Q: The target is the J domain of the chaperone DnaJ from Zymomonas mobilis: DYYSLLEVERTADDKTIKTSYRRLAMRYHPDRNPGDSDAEERFKAISEAYDCLKDPQKRAAYDRYG

The starting antibody Fv, numbered sequentially along each chain, is: VH: QVQLQESGPGLVKPSETLSLTCTVSGGSVDDGRSYWGWIRQPPGKGLEWIGSIFFRRYTKYNPSLKSRVTISVDTSKNQFSLKMNSMTAADTAVYYCARLRLYIDKDSGRLAGLAADYWGQGTLVTVSS VL: QSALTQPPSVSGAPGQRVAISCTGSSANIGAGNYVHWYQQLPRTAPKLLIYGNSNRPSGVPDRFSGSQSGTSASLVITGLQPEDEADYFCQSRDDSQDAGVFGTGTKVTVL

Structure prediction before any mutation:
């Protein structure tokens, strides 16, 4: 799930989610991992998770429906 | 501790499609950190990577097999699967499912690549008329 | 698909040291890609023995060690024991194929 991808608890606040996203995004960023498709897949997944969880309405829908 | 178990037919006719399933227990196929892979070993021979799936959708396949391989996840059953079309005698092998993890070298911060830290027991698939 | 090259077999007496080479190319080990090692006991699935060139997972004895230099890697077993008789495979990532590649395998025989 998205919380596991971002390495945060399901109850995490917005600041905790954002902090974890920034750390993970830097670790797997294409500029730091050129040509590494495993890093690219991880970066896409964490970006998708953050795009959902940073928006209160999307997060609420995700928590209810998955 | 994760356990993996392959299931599927042991005998497949030439030109037919192989369908194998790996059941995951002691962990979640949707854990957001694991890559779920298939590896095969012809009798008496070495290991060949077939492909992997990350987060139920990001697939990567061995280029020599890519045209005939599909890997997918069923989160409701906690399973992932291999489909391989157009089977020939050369595809006779023991097929393993595996959990792969992407390791990080803590000293340099570099990615150390994927390694399979849990394996199923393997299932022999024979391609014969 | 290129395989990493390993000697087909090595042997040693109990207590001795054996080394298994794993030779790649500039597209894999020589590109700076890390090497993992697997032990496969007879009629069993492989087991992760070394990851990231030199790291031992929990439960792997310290008589197993790994190293990497240039386009090659090496697995060393010191204090060889009868239960170490197995096939050993190295593995890395090949940049040109964007795929995992395994070594050809080495059978270790304990005399």
């Amino acid at each position: 799930d998205y919380y596991s991808l971002l390495e945060v608890e399901r109850t995490a606040d917005d600041k905790t989610i954002k902090t974890s996203y920034r750390r993970l995004a830097m670790r797997y960023h294409p500029d730091r991992n050129p040509g590494d498709s495993d890093a690219e897949e991880r970066f896409k997944a964490i970006s998708e998770a953050y795009d959902c969880l940073k928006d209160p309405q999307k997060r609420a829908a995700y928590d209810r429906y998955g | 501790q994760v356990q993996l178990q392959e299931s599927g037919p042991g005998l497949v006719k030439p030109s037919e499609t192989l369908s194998l399933t790996c059941t995951v227990s002691g962990g979640s196929v949707d854990d957001g950190r694991s890559y779920w892979g298939w590896i095969r070993q012809p009798p008496g021979k070495g290991l060949e990577w077939i492909g992997s799936i990350f987060f139920r959708r990001y697939t990567k396949y061995n280029p020599s097999l890519k045209s005939r391989v599909t890997i997918s996840v069923d989160t409701s059953k906690n399973q992932f699967s291999l489909k391989m079309n157009s089977m020939t005698a050369a595809d006779t092998a023991v097929y393993y499912c595996a959990r792969l993890r992407l390791y990080i070298d803590k000293d340099s911060g570099r990615l150390a690549g994927l390694a399979a830290d849990y394996w199923g027991q393997g299932t022999l698939v024979t391609v014969s008329s | 698909q290129s395989a990493l090259t390993q000697p087909p077999s090595v042997s040693g007496a109990p207590g001795q040291r054996v080394a298994i080479s794993c030779t790649g190319s500039s597209a894999n080990i020589g590109a700076g890609n890390y090497v993992h090692w697997y032990q496969q006991l007879p009629r069993t699935a492989p087991k992760l023995l070394i990851y990231g060139n030199s790291n031992r997972p929990s439960g792997v004895p310290d008589r197993f060690s790994g190293s990497q230099s240039g386009t090659s890697a090496s697995l060393v077993i010191t204090g060889l024991q009868p239960e170490d008789e197995a096939d050993y495979f190295c593995q890395s990532r090949d940049d040109s194929q964007d795929a995992g590649v395994f070594g050809t395998g080495t059978k270790v025989t304990v005399l």

How does it sit?

A: All structures and binding changes here are computed, not measured. The heavy-chain CDR2 lies against the target helix bearing Glu41 and Arg42, CDR1 reaches the target's N-terminus, and CDR3 covers target Tyr28 and Asp38. The light-chain CDR3 meets target Gly35 and Ser37.

Q: Does heavy-chain Gly113→Arg bind more tightly or more loosely?

A: The glycine has no stable contact. The mutant is predicted to bind more tightly and becomes the parent for the next step. Arg113 forms a salt bridge with target Asp36, so positive charge probably suits this acidic patch.

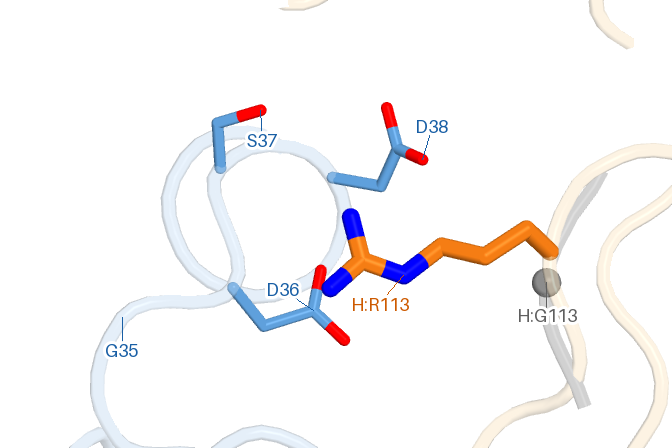
Heavy-chain Gly113→Arg near target Asp36 and Asp38, with the old residue gray, the new orange and the target blue. Here and below, any dashes link polar atoms that lie close in one sampled model; only those that persist from model to model count as bonds in the text.

Q: Does heavy-chain Lys60→Asn cost any binding?

A: Lys60 touches target Ser37 and pairs with Asp38 and Glu41. Yes, predicted binding falls, and the parent stays. No reliable pose emerges, but a short, neutral asparagine presumably cannot replace those salt bridges.

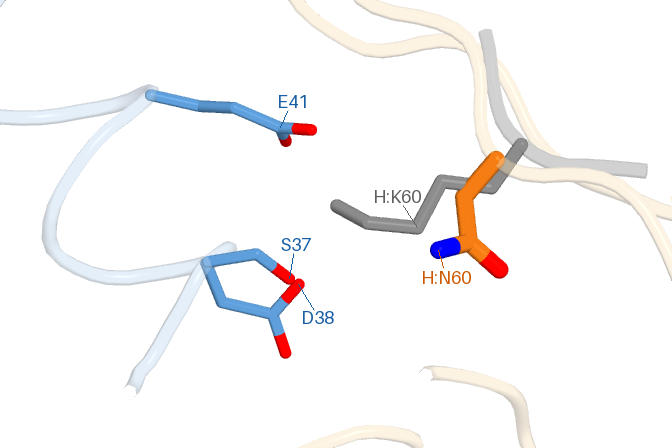
Heavy-chain Lys60→Asn near target Ser37, Asp38 and Glu41.

Q: Would ordering heavy-chain Leu102→Gln, Ile104→Thr and Asp107→Ser with light-chain Gly100→Ala give me a better binder?

A: Leu102 rests on target Asp38 and Arg42, and Ile104 on target Arg27; the others make no lasting contact. Yes, the prediction improves, and all four carry forward. Only Gln102 engages, hydrogen-bonding to target Arg42. A polar residue may suit these charged surroundings, though no mutation is isolated.

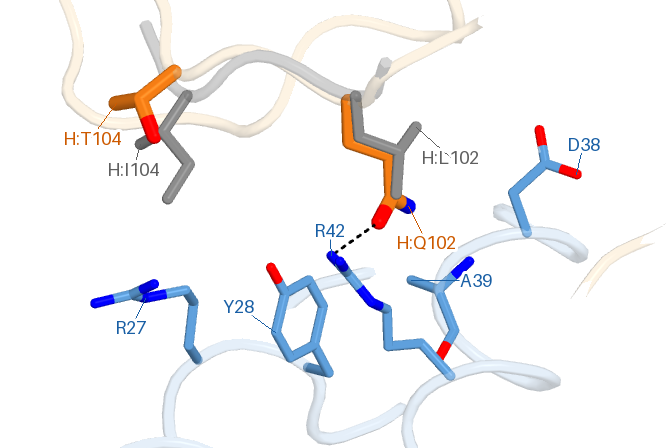
Heavy-chain Leu102→Gln and Ile104→Thr near target Arg27, Asp38 and Arg42.

Q: Does heavy-chain Phe55→Leu tighten or loosen binding?

A: Phe55 nestles against target Tyr2, Leu5 and Ala45. Modelled binding is far looser, so phenylalanine stays. The mutant's placement is uncertain, but leucine probably covers this hydrophobic patch less well than a broad ring.

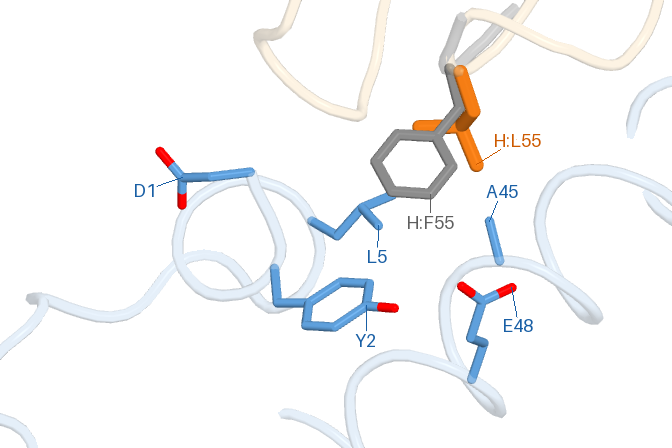
Heavy-chain Phe55→Leu, overlaid on the parent's pose, near target Tyr2, Leu5 and Ala45.

Q: Is there a cost to heavy-chain Arg33→Thr with light-chain Arg93→His?

A: The arginines form salt bridges with target Glu7 and Asp38, respectively. No, predicted binding increases, making this the parent. Thr33 lies against target Arg42, His93 has no persistent contact, and heavy-chain Gln102 and Arg113 gain hydrogen bonds to target Asp36 and Ser37. Less positive charge near target Arg42 may help, but the mutations' shares are unknown.

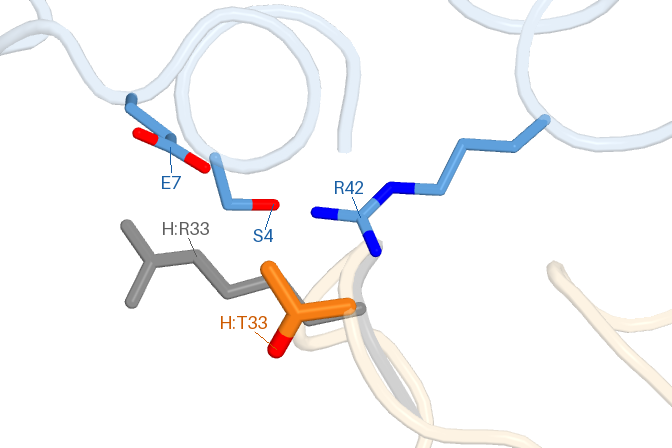
Heavy-chain Arg33→Thr near target Ser4, Glu7 and Arg42.

Q: Would heavy-chain Thr33→Gly, Tyr58→Arg and Lys60→Ser with light-chain Asp98→Ser make a better binder?

A: On the target, Thr33 touches Arg42, Tyr58 covers Glu41 and Lys44, Lys60 holds Ser37 and Asp38, and Asp98 bonds to Ser37. No, the prediction is far worse, and the parent stands. Without a dependable pose, I can only infer that too many contacts go at once.

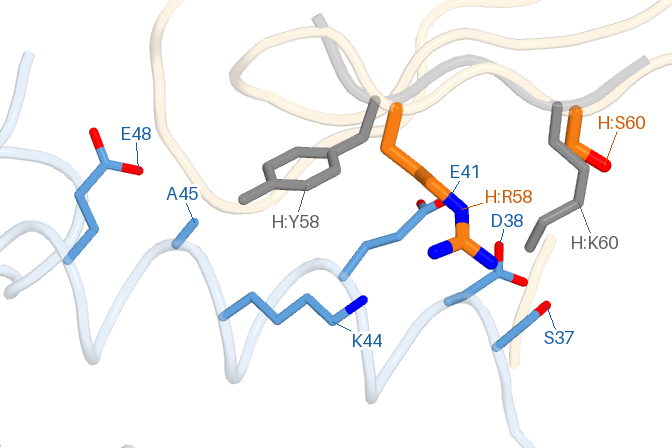
Heavy-chain Tyr58→Arg and Lys60→Ser, overlaid on the parent's pose, near target Asp38, Glu41 and Lys44.

Q: Is binding tighter or looser with heavy-chain Gly32→Asn, Tyr58→Phe, Gly109→Leu and Leu111→Ile?

A: Gly32 grazes target Ser4, Leu5 and Arg42, Tyr58 covers target Glu41 and Lys44, Gly109 is free, and Leu111 meets target Tyr28. Predicted binding is much looser, so none is kept. Asn32 reaches target Asp1 and Ile111 adds target Arg27, while Phe58 loses target Lys44. The glycine's flexibility at 32 or the tyrosine's hydroxyl may matter.

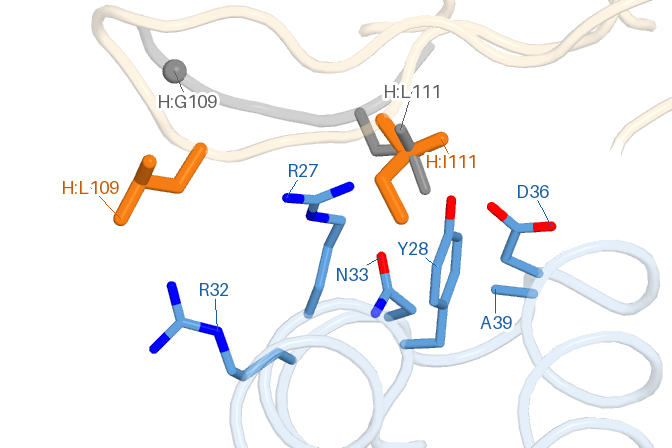
Heavy-chain Leu111→Ile and Gly109→Leu near target Arg27, Tyr28 and Arg32.

Q: Do heavy-chain Phe54→Ile and Leu111→Phe cost anything?

A: Phe54 lies across target Glu41 and Arg42, and Leu111 against target Tyr28. Yes, the computed loss is large, and both are dropped. The pose is unresolved; losing one ring may leave a gap, or adding the other may cause crowding.

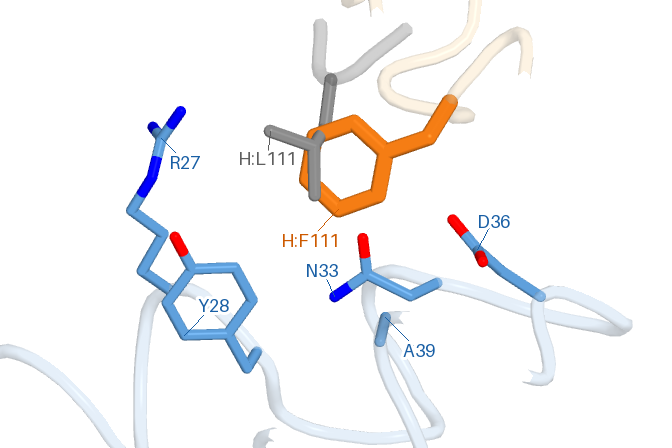
Heavy-chain Leu111→Phe near target Tyr28 and Asn33.

Q: Would I get a better binder from heavy-chain Gly32→Trp, Tyr35→Lys, Leu111→Met and Arg113→Asn?

A: Gly32 skims the target, Tyr35 bonds to its Asp38 backbone, Leu111 touches its Tyr28, and Arg113 grips its Asp36, Ser37 and Asp38. No, a far worse one is expected, so the parent remains. Trp32, Lys35 and Met111 all add contacts, including salt bridges from Lys35, but Asn113 disengages. Losing the arginine may outweigh those additions.

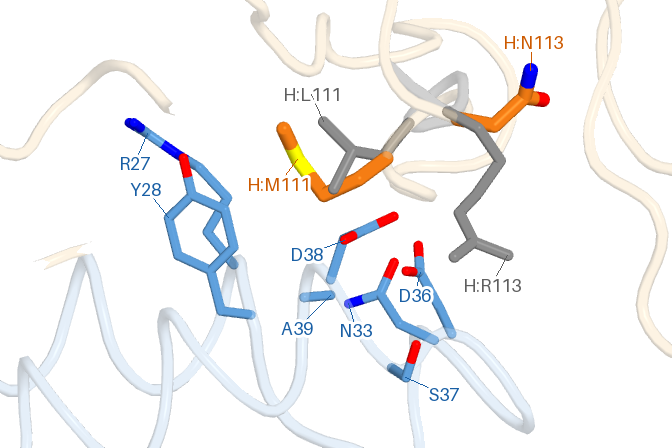
Heavy-chain Leu111→Met and Arg113→Asn near target Tyr28, Asp36 and Asp38.

Q: Which way does binding move with heavy-chain Tyr35→Asn, Phe55→Asn, Tyr58→Ile and Leu111→Ser?

A: Their target partners include Asp38, Leu5, Lys44 and Tyr28, respectively. Modelled binding is far looser, and the set is discarded. No trustworthy pose results, but removing three rings and a leucine probably strips away much of the packing.

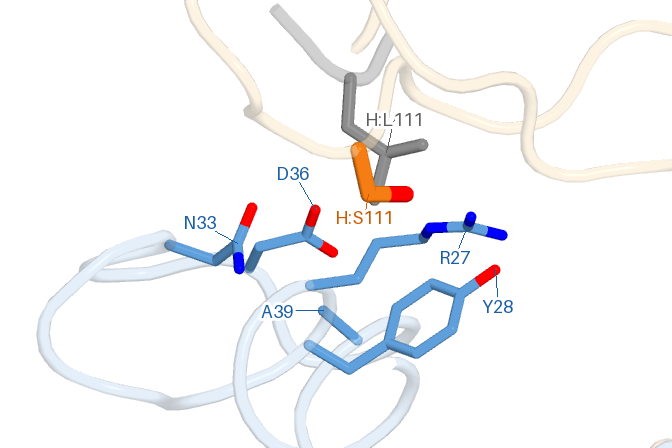
Heavy-chain Leu111→Ser near target Tyr28 and Asn33.

Q: Does heavy-chain Arg110→Glu cost us binding?

A: Arg110 has no regular target partner. Yes, predicted binding drops, so arginine stays. Glu110 has no partner either, while heavy-chain Arg113 loses target Ser37 and heavy-chain Gln102 switches from target Asp36 to Arg42. Direct contacts don't explain this; longer-range repulsion from the acidic patch might.

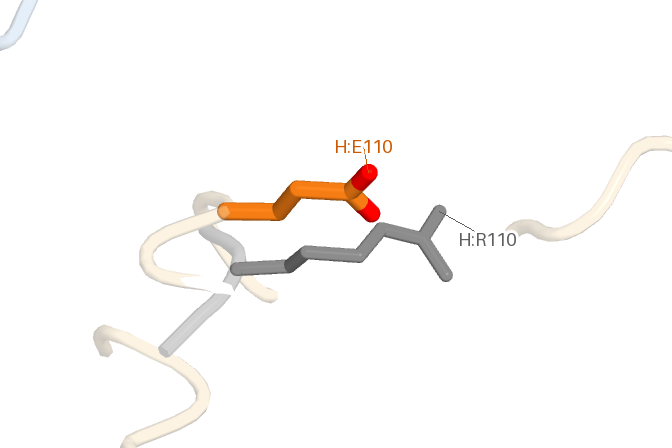
Heavy-chain Arg110→Glu, with no target residue near enough to show.

Q: Would ordering heavy-chain Asp30→His and Arg113→Lys improve on the parent?

A: Asp30 bonds to the backbone of target Asp1, and Arg113 holds target Asp36, Ser37 and Asp38. No, the prediction is much worse, and neither is kept. His30 preserves its contacts, and Lys113 keeps the salt bridges but misses target Ser37. Arginine's wider hydrogen-bonding reach may matter, though His30 could share the blame.

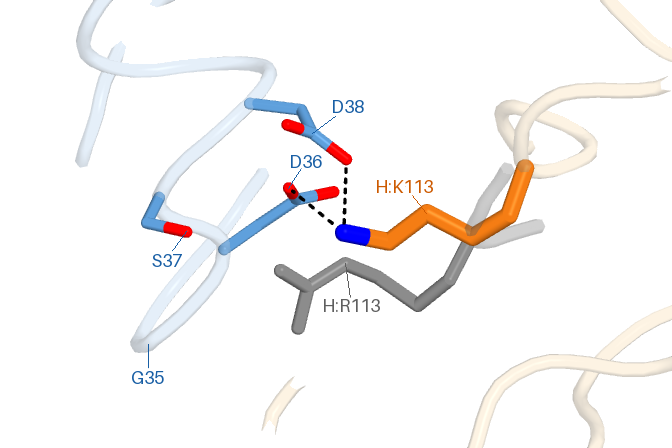
Heavy-chain Arg113→Lys near target Asp36, Ser37 and Asp38.

Q: Do the heavy-chain reversions Gln102→Leu and Thr104→Ile tighten or loosen binding?

A: Gln102 hydrogen-bonds to target Asp36, while Thr104 is unengaged. Computed binding loosens, so the parent holds. Leu102 settles against target Tyr28, Asp38 and Ala39, Ile104 brushes target Arg27, and heavy-chain Arg113 loses target Ser37. Hydrogen bonds seem more useful here than hydrophobic contact.

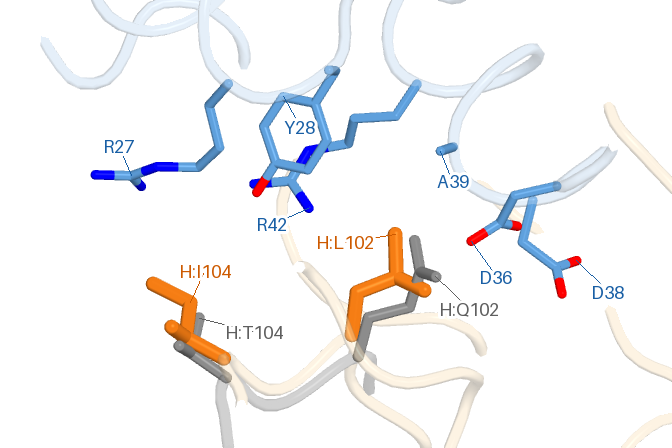
Heavy-chain Gln102→Leu and Thr104→Ile near target Arg27, Tyr28 and Asp36.

Q: Does heavy-chain Lys60→Ser alone carry a cost?

A: Lys60 bonds to target Ser37 and pairs with Asp38. Yes, a large predicted one, so lysine stays. The pose is uncertain, but serine, like asparagine, lacks the reach and charge this spot appears to need. This mutation could by itself account for the loss in the earlier step containing it.

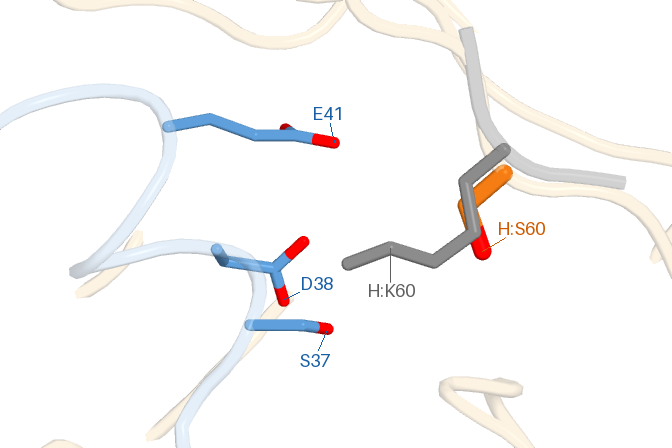
Heavy-chain Lys60→Ser, overlaid on the parent's pose, near target Ser37, Asp38 and Glu41.

Q: Would heavy-chain Gly32→Asp with light-chain Asp98→Thr be a better binder?

A: Gly32 lightly contacts target Ser4, Leu5 and Arg42, and Asp98 hydrogen-bonds to target Ser37. No, it is predicted to be far worse and is set aside. Asp32 reaches target Asp1 and Leu5, but Thr98 lets go. Heavy-chain Thr33 also loses its packing against target Arg42, as in every step replacing Gly32, so either mutation could be responsible.

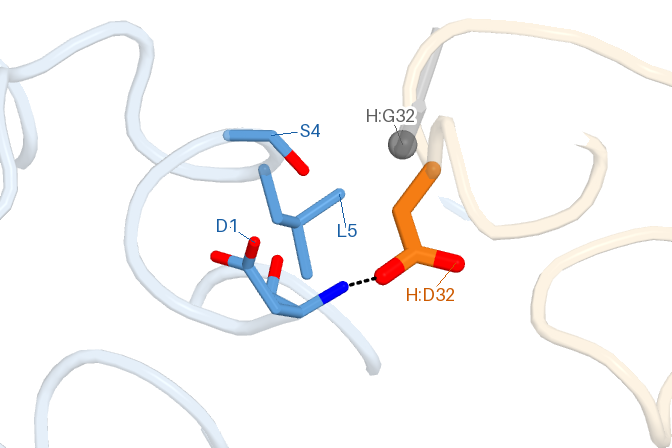
Heavy-chain Gly32→Asp near target Asp1, Ser4 and Leu5.

Q: Do the heavy-chain reversions Thr33→Arg and Ser107→Asp cost anything?

A: Thr33 touches target Arg42, and Ser107 has no stable contact. No, predicted binding is about the same, and the parent is retained. Arg33 lies against target Glu7 and Arg42, while Asp107 stays free. Both positions seem tolerant, hinting that light-chain Arg93→His mattered more in the earlier gain, though it never appears alone.

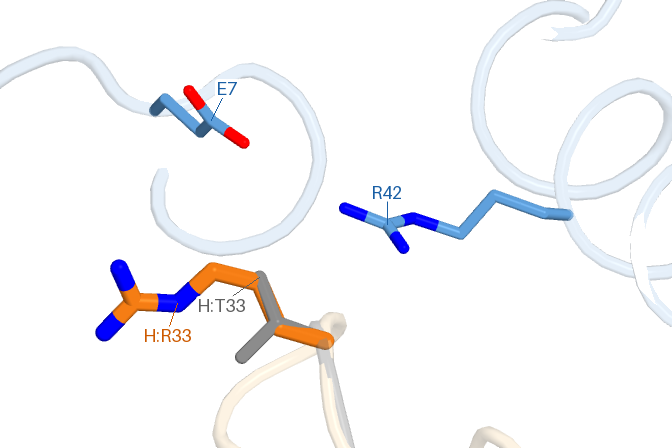
Heavy-chain Thr33→Arg near target Glu7 and Arg42.

Q: Which design comes out best?

A: The one carrying heavy-chain Arg33→Thr, Leu102→Gln, Ile104→Thr, Asp107→Ser and Gly113→Arg with light-chain Arg93→His and Gly100→Ala. It is predicted to bind far better than the start, with moderate confidence in its interface.

Its sequence is: VH: QVQLQESGPGLVKPSETLSLTCTVSGGSVDDGTSYWGWIRQPPGKGLEWIGSIFFRRYTKYNPSLKSRVTISVDTSKNQFSLKMNSMTAADTAVYYCARLRQYTDKSSGRLARLAADYWGQGTLVTVSS VL: QSALTQPPSVSGAPGQRVAISCTGSSANIGAGNYVHWYQQLPRTAPKLLIYGNSNRPSGVPDRFSGSQSGTSASLVITGLQPEDEADYFCQSHDDSQDAAVFGTGTKVTVL

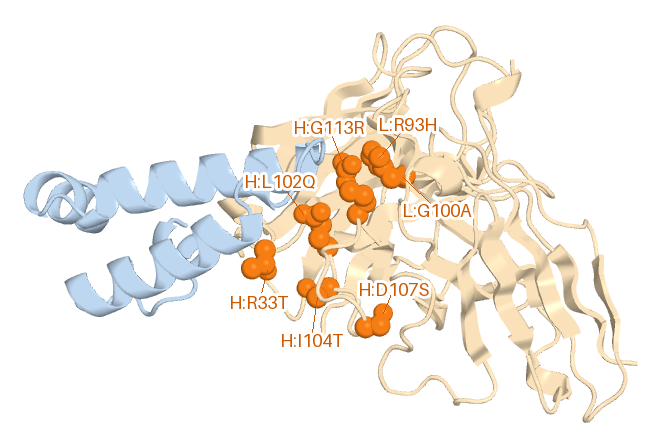
The final complex, with the target pale blue, the binder pale orange and side chains that differ from the start as orange spheres.

Q: What does this target want from a binder?

A: The predictions favor long, positive side chains facing target Asp36, Ser37 and Asp38, namely heavy-chain Lys60 and Arg113, with hydrogen bonds from heavy-chain Tyr35 and Gln102 and light-chain Asp98 around them. They also favor an aromatic ring at heavy-chain 55, against target Tyr2, Leu5 and Ala45. Heavy-chain Phe54, Tyr58 and Leu111 supply further packing, though their support comes only from combined mutations, and heavy-chain Arg57, never mutated, pairs with target Glu48.

In the heavy chain, the predictions argue against short, neutral residues at 60, shrinking Phe55, placing an acid at 110 and restoring the hydrophobic pair at 102 and 104. Less certainly, they disfavor replacing Gly32 or exchanging Arg113 for lysine. Added contacts alone do not promise better predicted binding.